Researcher: An arginine sits on a helix beside a largely nonpolar stretch of this site. The target that carries it is 3-deoxy-manno-octulosonate cytidylyltransferase from Alphaproteobacteria, possibly just one domain.

Target: MTDYVMNCRIMSTKASPVIIIPARMAANRLPGKPLADIAGKPMICHVWERAMAAAVAPVWVATDDAEIAAVVRNAGGEAVLTRADHPSGSDRTFEAVSLIDPDGQYNLVLNLQG

Starting minibinder: PKIIVITISIRNKKKKIKKIRILTIQAKKDKKEKPYEGEDIIFAIEFGDVTFYVSFSDEELDEEDKEIAEEAKIIAIKFSKVAAEILKLLKLL

A model of the two together, with the target as the first chain:
């Protein structure tokens, strides 16, 4: 128990993670319909807030939709516009990381999708 | 089918992702469903009627990347709680 915790603290200096939430208006899964209202707030804002609350990494929403980006930014979040023609959320995430991190400071990419 | 998937990938300094998926967190509603084949299960966490599976693959990692991957396991544990909270939101839809 104690040794595991100590080893985790010792090893924590190697990772530089970033969290990407790929989102588009035509999504049928997580994050579902990004602008769907839940308790007076868009779904994507709820997802972003919970990812931020984990306090493990910066969180960016990656989307081709300017309204989604604006909604996230108005709520105080980070968003990056990506191309619309990505076949998957993973492809959108790859583009987003290249746009937000041109110098390669993040060495772990957390792709939060369904 | 999968309800939520979180993947963790290692990215090199040339901005290329070296490993597409080293850690996967999957939320499954059907207890008979299995996680991705070909990956080792590290642990499973139950939240109500949903099971989250955390799986790992490091066969193609060099020594430096293996050290990063170990820290990613700690991050995956922390992020499994986020997955559970997001799943609660999705049930409201």
């Amino acid at each position: 128990m104690t040794d595991y915790v100590m080893n985790c603290r010792i090893m924590s200096t190697k990772a530089s993670p970033v969290i990407i939430i790929p989102a588009r208006m035509a999504a049928n899964r997580l994050p579902g319909k990004p602008l769907a209202d839940i308790a007076g707030k868009p779904m994507i804002c709820h997802v972003w807030e919970r990812a931020m609350a984990a306090a493990v990494a910066p969180v960016w929403v990656a989307t081709d939709d300017a309204e989604i980006a604006a909604v996230v930014r108005n709520a105080g979040g980070e968003a990056v516009l990506t191309r619309a023609d990505h076949p998957s959320g993973s492809d959108r995430t790859f583009e987003a990381v290249s746009l937000i991190d041109p110098d390669g400071q993040y060495n772990l990419v957390l792709n939060l999708q369904g | 089918p999968k309800i939520i998937v979180i993947t963790i990938s290692i990215r090199n300094k040339k901005k290329k992702i070296k490993k597409i998926r080293i850690l996967t967190i999957q939320a499954k509603k059907d207890k008979k469903e299995k996680p991705y084949e070909g990956e080792d299960i590290i642990f499973a966490i139950e939240f109500g009627d949903v099971t989250f599976y955390v799986s790992f693959s490091d066969e193609e990692l060099d020594e430096e990347d293996k050290e990063i991957a170990e820290e990613a396991k700690i991050i995956a544990i922390k992020f499994s709680k986020v997955a559970a909270e997001i799943l609660k939101l999705l049930k409201l839809l």

How do they meet?

Modeller: Both the complexes and the binding outcomes here come from computation, with nothing measured. The binder's first strand pairs with the target's strand from V109 to Q113, and its helix lies across the target's I19, V56 and that arginine, R50. Changes are always in the binder, and the contact partners I name belong to the target. Each round is compared with the template, the best design so far.

Researcher: What does S9Y+L90Q do?

Modeller: It is predicted to improve binding and becomes the template. Y9 keeps serine's backbone hydrogen bond to V109, while its ring reaches F94 and it bonds to S90. On the helix, Q90 trades leucine's packing against L30 and M43 for a hydrogen bond to the G114 backbone. Either change could be responsible.

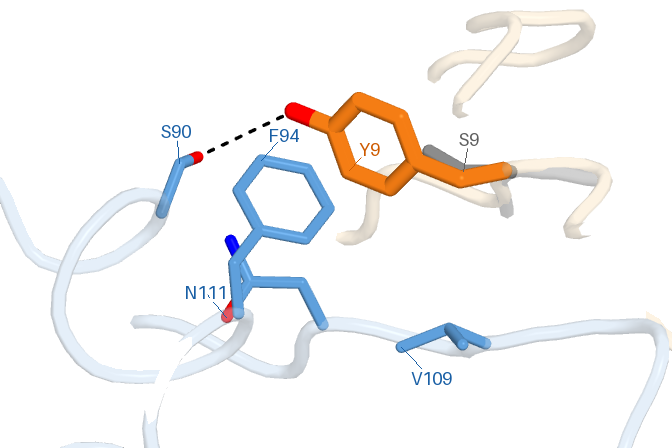
S9Y is shown near the target's S90, F94 and V109, with the old side chain gray, the new one orange and target residues blue. The close-ups each come from a single predicted structure, whose polar contacts are dashed; the description keeps to bonds found in a majority of the models.

Researcher: And Y9R+E67Q?

Modeller: That scores below the template. R9 keeps the strand pairing but loses S90 and F94, and Q90's hydrogen bond disappears. Q67, on the helix, rests more closely against K14, which apparently does not compensate.

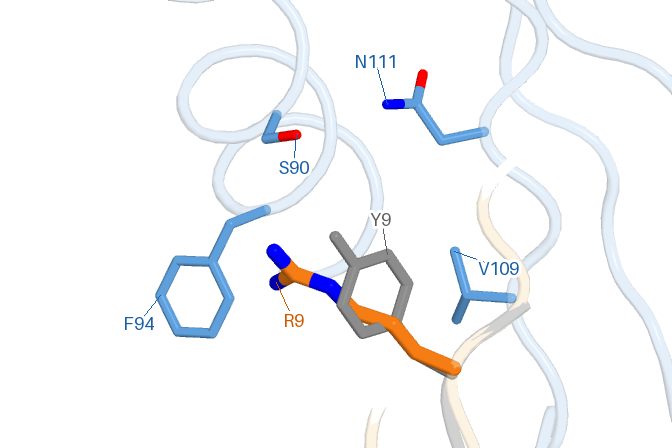
Y9R is shown with the target's S90, F94 and V109.

Researcher: What about E67R+V82L, both on the helix?

Modeller: The pair is far inferior by the score. R67 moves to T13, putting a positive charge near the target's K14. L82 adds A51 and L112 to its contact with R50, but the binder's F79 loses A51, so crowding is possible.

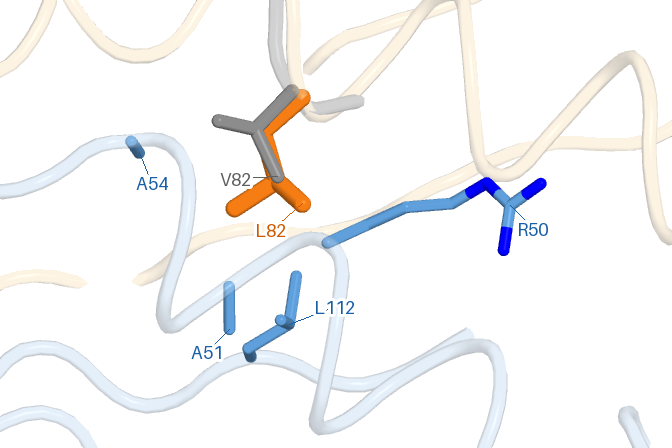
V82L is shown with the target's R50, A51 and L112.

Researcher: Next is K19V+E71D.

Modeller: It scores about level, so the template stays. On the second strand, valine touches F94 as lysine did. The shorter D71 on the helix lets go of K14 but still bonds to the A15 backbone, which may be enough.

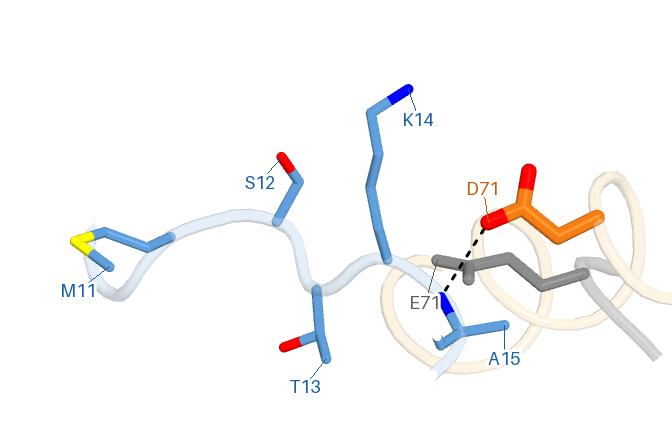
E71D is shown with the target's K14 and A15.

Researcher: How does K19Q+F79H fare?

Modeller: Predicted binding is essentially unchanged, and the template stands. Q19 still meets F94. On the helix, H79 keeps I19 and L110 but gives up A51, A54 and V56, while the binder's V82 picks up A51. A smaller ring seems tolerable in this nonpolar hollow.

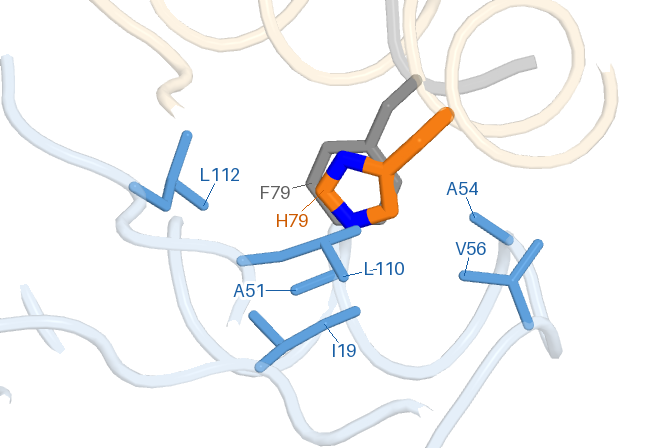
F79H is shown with the target's I19, A51, V56 and L110.

Researcher: And T7L+Q90M?

Modeller: This is predicted to impair binding. L7 retains the backbone bond to N111 and adds contact with Q113. M90 returns to L30 and M43 but forfeits the G114 bond. The binder's I8 and F79 also leave L110, so the added nonpolar bulk may unsettle the central packing.

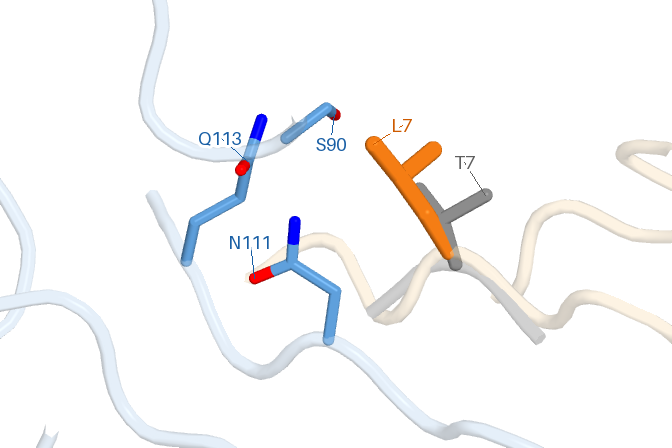
T7L is shown with the target's N111 and Q113.

Researcher: What comes of F79L+L89K?

Modeller: It is inferior by the score. L79 holds I19 and A51 and gains L112, but loses A54, V56 and L110. Near the helix end, L89 lies against I38, M43, H46 and R50. Lysine abandons that packing and sets its charge beside R50, probably an unfavorable exchange.

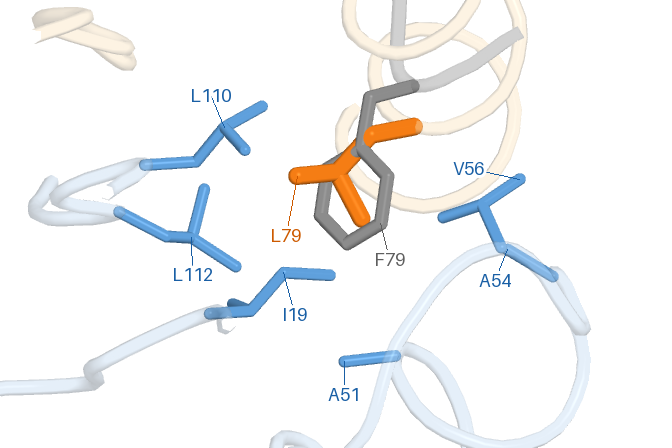
F79L is shown with the target's I19, A51, V56 and L112.

Researcher: What about I8R+K78Y?

Modeller: It scores far below the template, and the complex is too uncertain to read contacts from. In the template, the strand's I8 rests on L110 and the helix's K78 on V56. Forcing a charge against L110 is a plausible cause, though the tyrosine cannot be cleared.

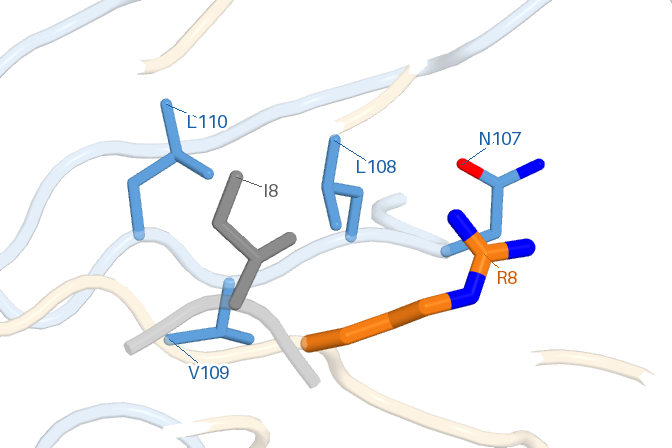
I8R is shown with the target's L108 and L110.

Researcher: Then I68L+E71Q?

Modeller: The score hardly moves, and the template is kept. L68 exchanges L108 for T13 and A15 while staying on N107. Q71 bonds to the backbone of T13 and A15 instead of K14 and A15, suggesting that this helix position needs no charge to hold the target's loop.

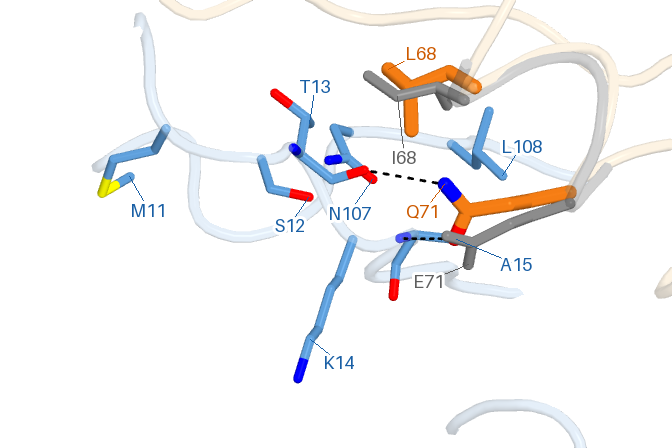
I68L and E71Q are shown with the target's T13, K14, A15 and N107.

Researcher: How about Y9L+K78W?

Modeller: A large impairment of binding is predicted. L9 leans on V109, losing both F94 and the S90 hydrogen bond, which its side chain cannot form. W78 leaves V56 for Y4 and C8, near the start of the target chain. Both give up their old partners, so the blame cannot be divided.

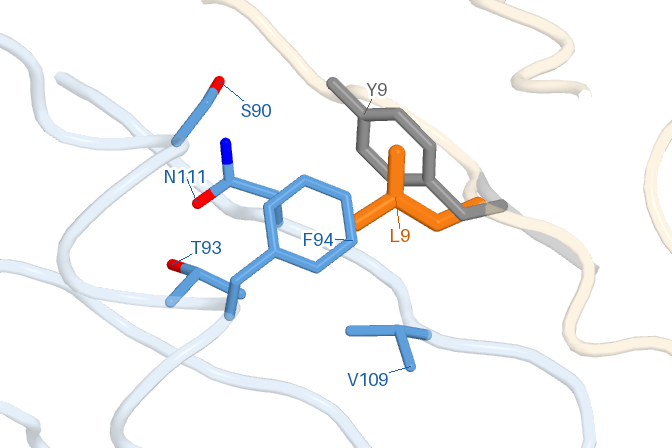
Y9L is shown with the target's S90, F94 and V109.

Researcher: And Y9E+L93V?

Modeller: That one scores below the template. E9 keeps only the backbone pairing with V109. At the binder's tail, the shorter V93 retains A36 and I38 but no longer reaches L30, K33 or M43. Thinner contact at both places may explain it.

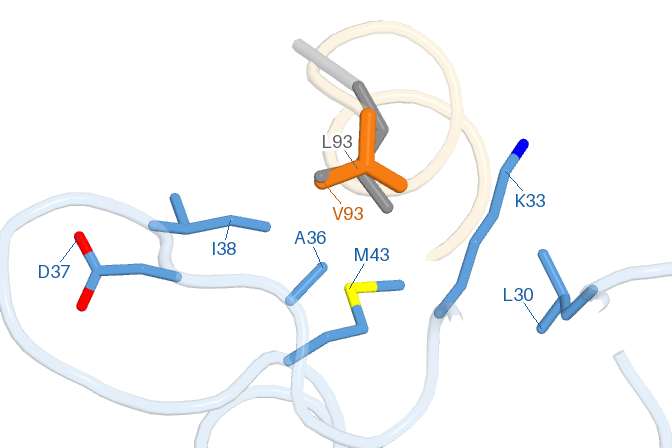
L93V is shown with the target's L30, K33, A36, I38 and M43.

Researcher: What does R11Y+L89R give?

Modeller: It is predicted to impair binding. On the first strand, Y11 gains F94 but loses arginine's salt bridge and hydrogen bond to D101. R89 bonds to H46, yet leaves I38 and M43 and brings positive charge close to R50. Both charge changes look unfavorable.

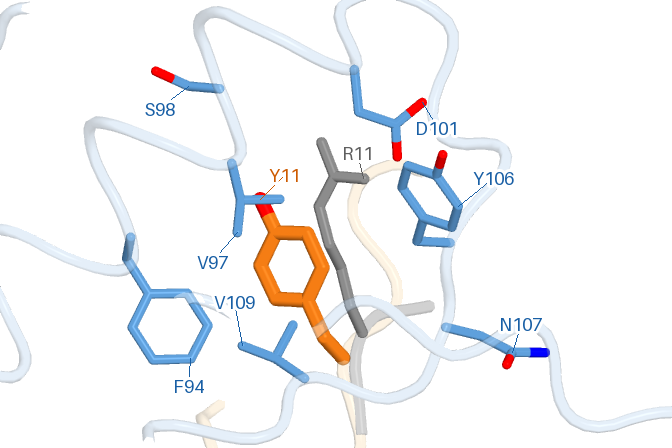
R11Y is shown with the target's F94, V97 and D101.

Researcher: And R11K+E67W?

Modeller: By the score, it is inferior. K11 preserves the D101 salt bridge but not the bond to that residue's backbone, which may need arginine's broader set of donors. W67 lies on T13 and K14, while the binder's E71 loses its K14 packing and A15 bond, perhaps displaced by the large ring.

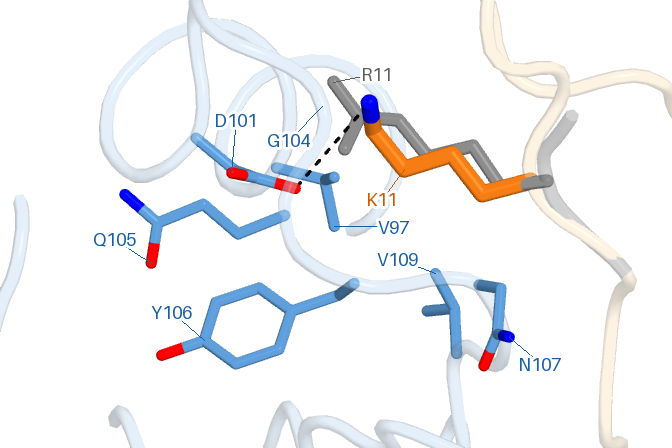
R11K is shown with the target's V97, D101 and Y106.

Researcher: Next, I6E+I68E?

Modeller: It scores far below the template. The strand's E6 loses isoleucine's packing on L110 and L112, and E68 only grazes S12, T13 and N107. The binder shifts: V5 and T7 lose their strand pairing, and its R21 pairs with N107 and V109 instead. These nonpolar surfaces probably reject the carboxylates.

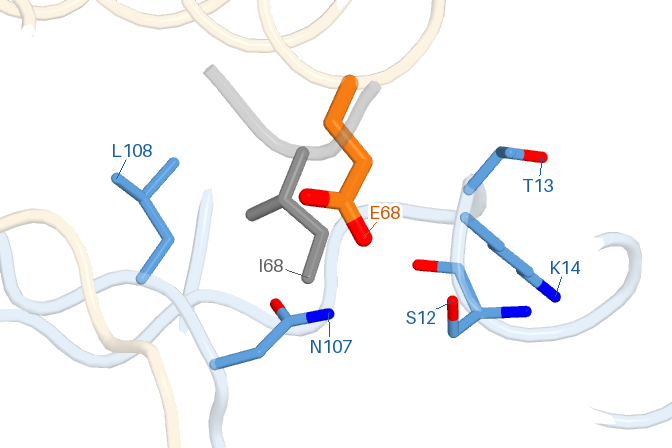
I68E is shown with the target's S12, T13, N107 and L108.

Researcher: What about K28T+E64D?

Modeller: This is far superior by the score and becomes the template. Position 28, on the second strand, has no lasting target contact either way. On the helix, D64 forms a salt bridge with K14 that glutamate did not, and the binder's K13 gains a bond to the P102 backbone. The bridge is an appealing explanation, but neither change appears alone.

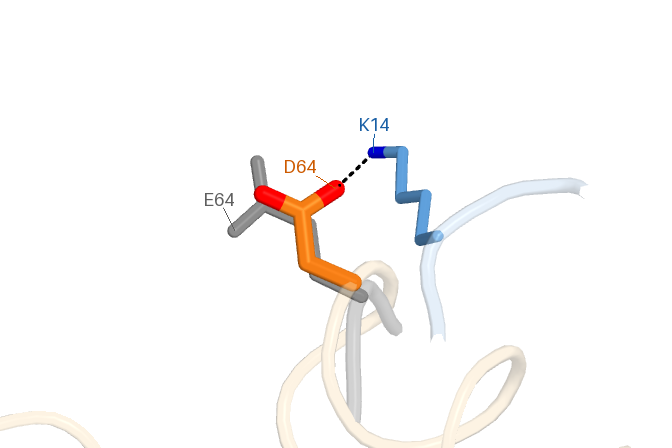
E64D is shown with the target's K14.

Researcher: And V5T+I74E?

Modeller: Binding is predicted to be greatly impaired. T5 keeps the strand's backbone bond to Q113, and helix position 74 stays clear of the target. The binder's K13 loses P102 and its E85 loses R50, but the contacts do little to explain so large a drop.

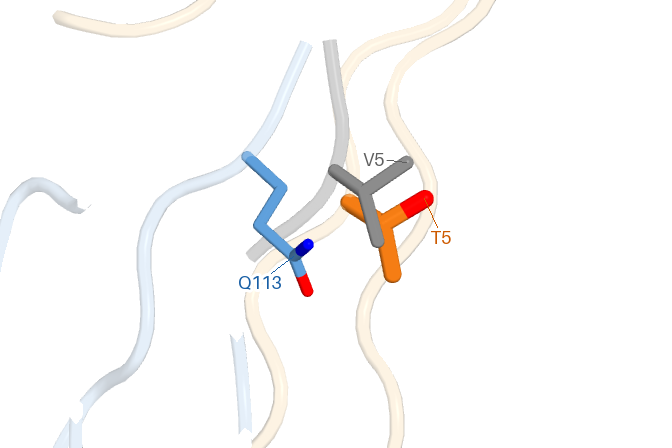
V5T is shown with the target's Q113.

Researcher: How does I86D+L89F do?

Modeller: It scores far below the template. I86 packs against V47 and L112, and L89 spans four target residues, whereas D86 and F89 merely brush R50. An acid on a nonpolar patch and a rigid ring in leucine's place could each spoil the fit of this helix end.

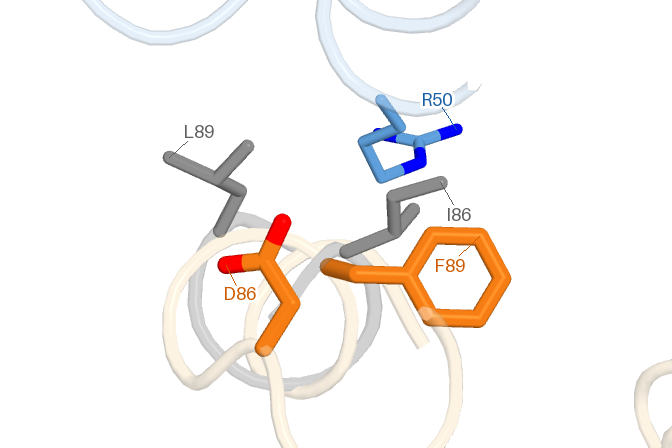
I86D and L89F are shown with the target's R50, the old binder laid onto the new pose.

Researcher: What about I4V+D49N?

Modeller: It is far inferior by the score. The strand's V4 skims L112, Q113 and G114 just as isoleucine does, and loop position 49 remains away from the target. The binder's F79 loses L112 and its V82 loses A51, but the cause is unclear.

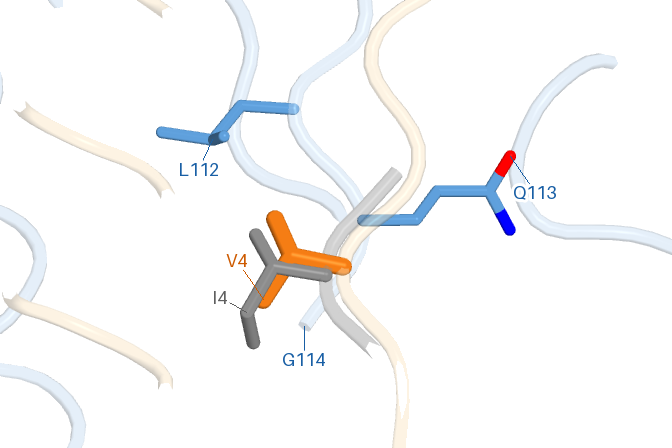
I4V is shown with the target's L112, Q113 and G114.

Researcher: And I6Y+F79T?

Modeller: The pair is predicted to impair binding greatly. Y6 gains packing on L110 and L112, but T79 keeps only V56 of phenylalanine's six partners. Threonine is probably too small for the hollow, although the tyrosine may contribute.

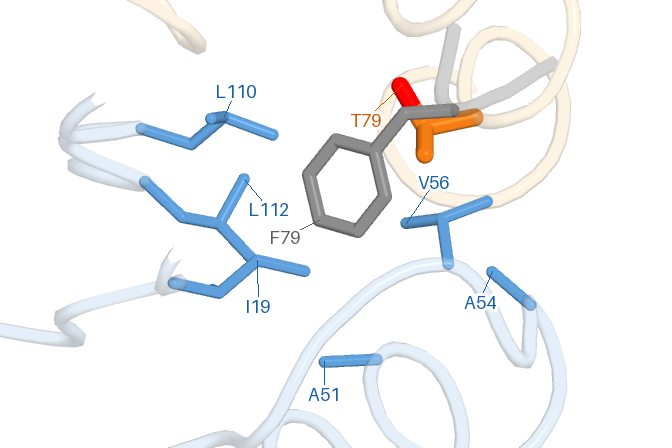
F79T is shown with the target's I19, A51, V56, L110 and L112.

Researcher: Which design comes out best?

Modeller: The template carrying S9Y+K28T+E64D+L90Q, which scores far above the start and has a confidently predicted interface.

Final design: PKIIVITIYIRNKKKKIKKIRILTIQATKDKKEKPYEGEDIIFAIEFGDVTFYVSFSDEELDEDDKEIAEEAKIIAIKFSKVAAEILKLQKLL

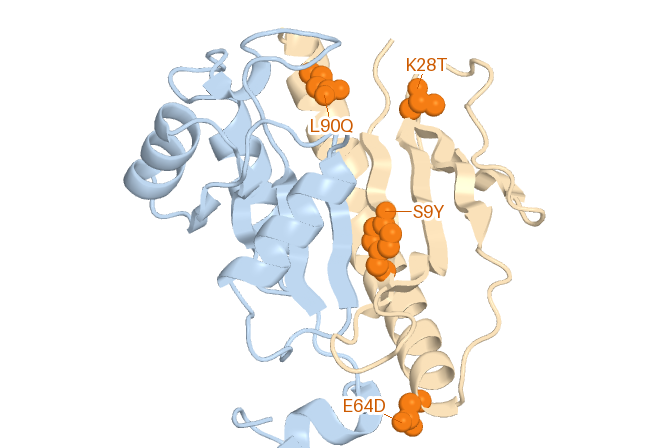
The final complex has the target pale blue, the binder pale orange and the side chains that differ from the start as orange spheres.

Researcher: So what does this target want?

Modeller: With changes always paired, single preferences are inferences. The predictions favor a strand paired through binder positions 5, 7, 9 and 11, with nonpolar residues at 6 and 8, tyrosine at 9 for S90 and F94, and arginine at 11 for D101.

On the helix, they favor a ring at 79 and aliphatic side chains at 86 and 89, backed by the binder's V82 and L93. Polar contacts flank this core: aspartate at 64 for K14, a hydrogen-bonding side chain at 71 for the A15 backbone, and glutamine at 90 for G114. Position 19 tolerates variety.

They disfavor charges against the nonpolar face, positive charge beside R50, a small residue at 79 and large aromatics at 78. Even changes with little or no target contact can accompany large predicted losses.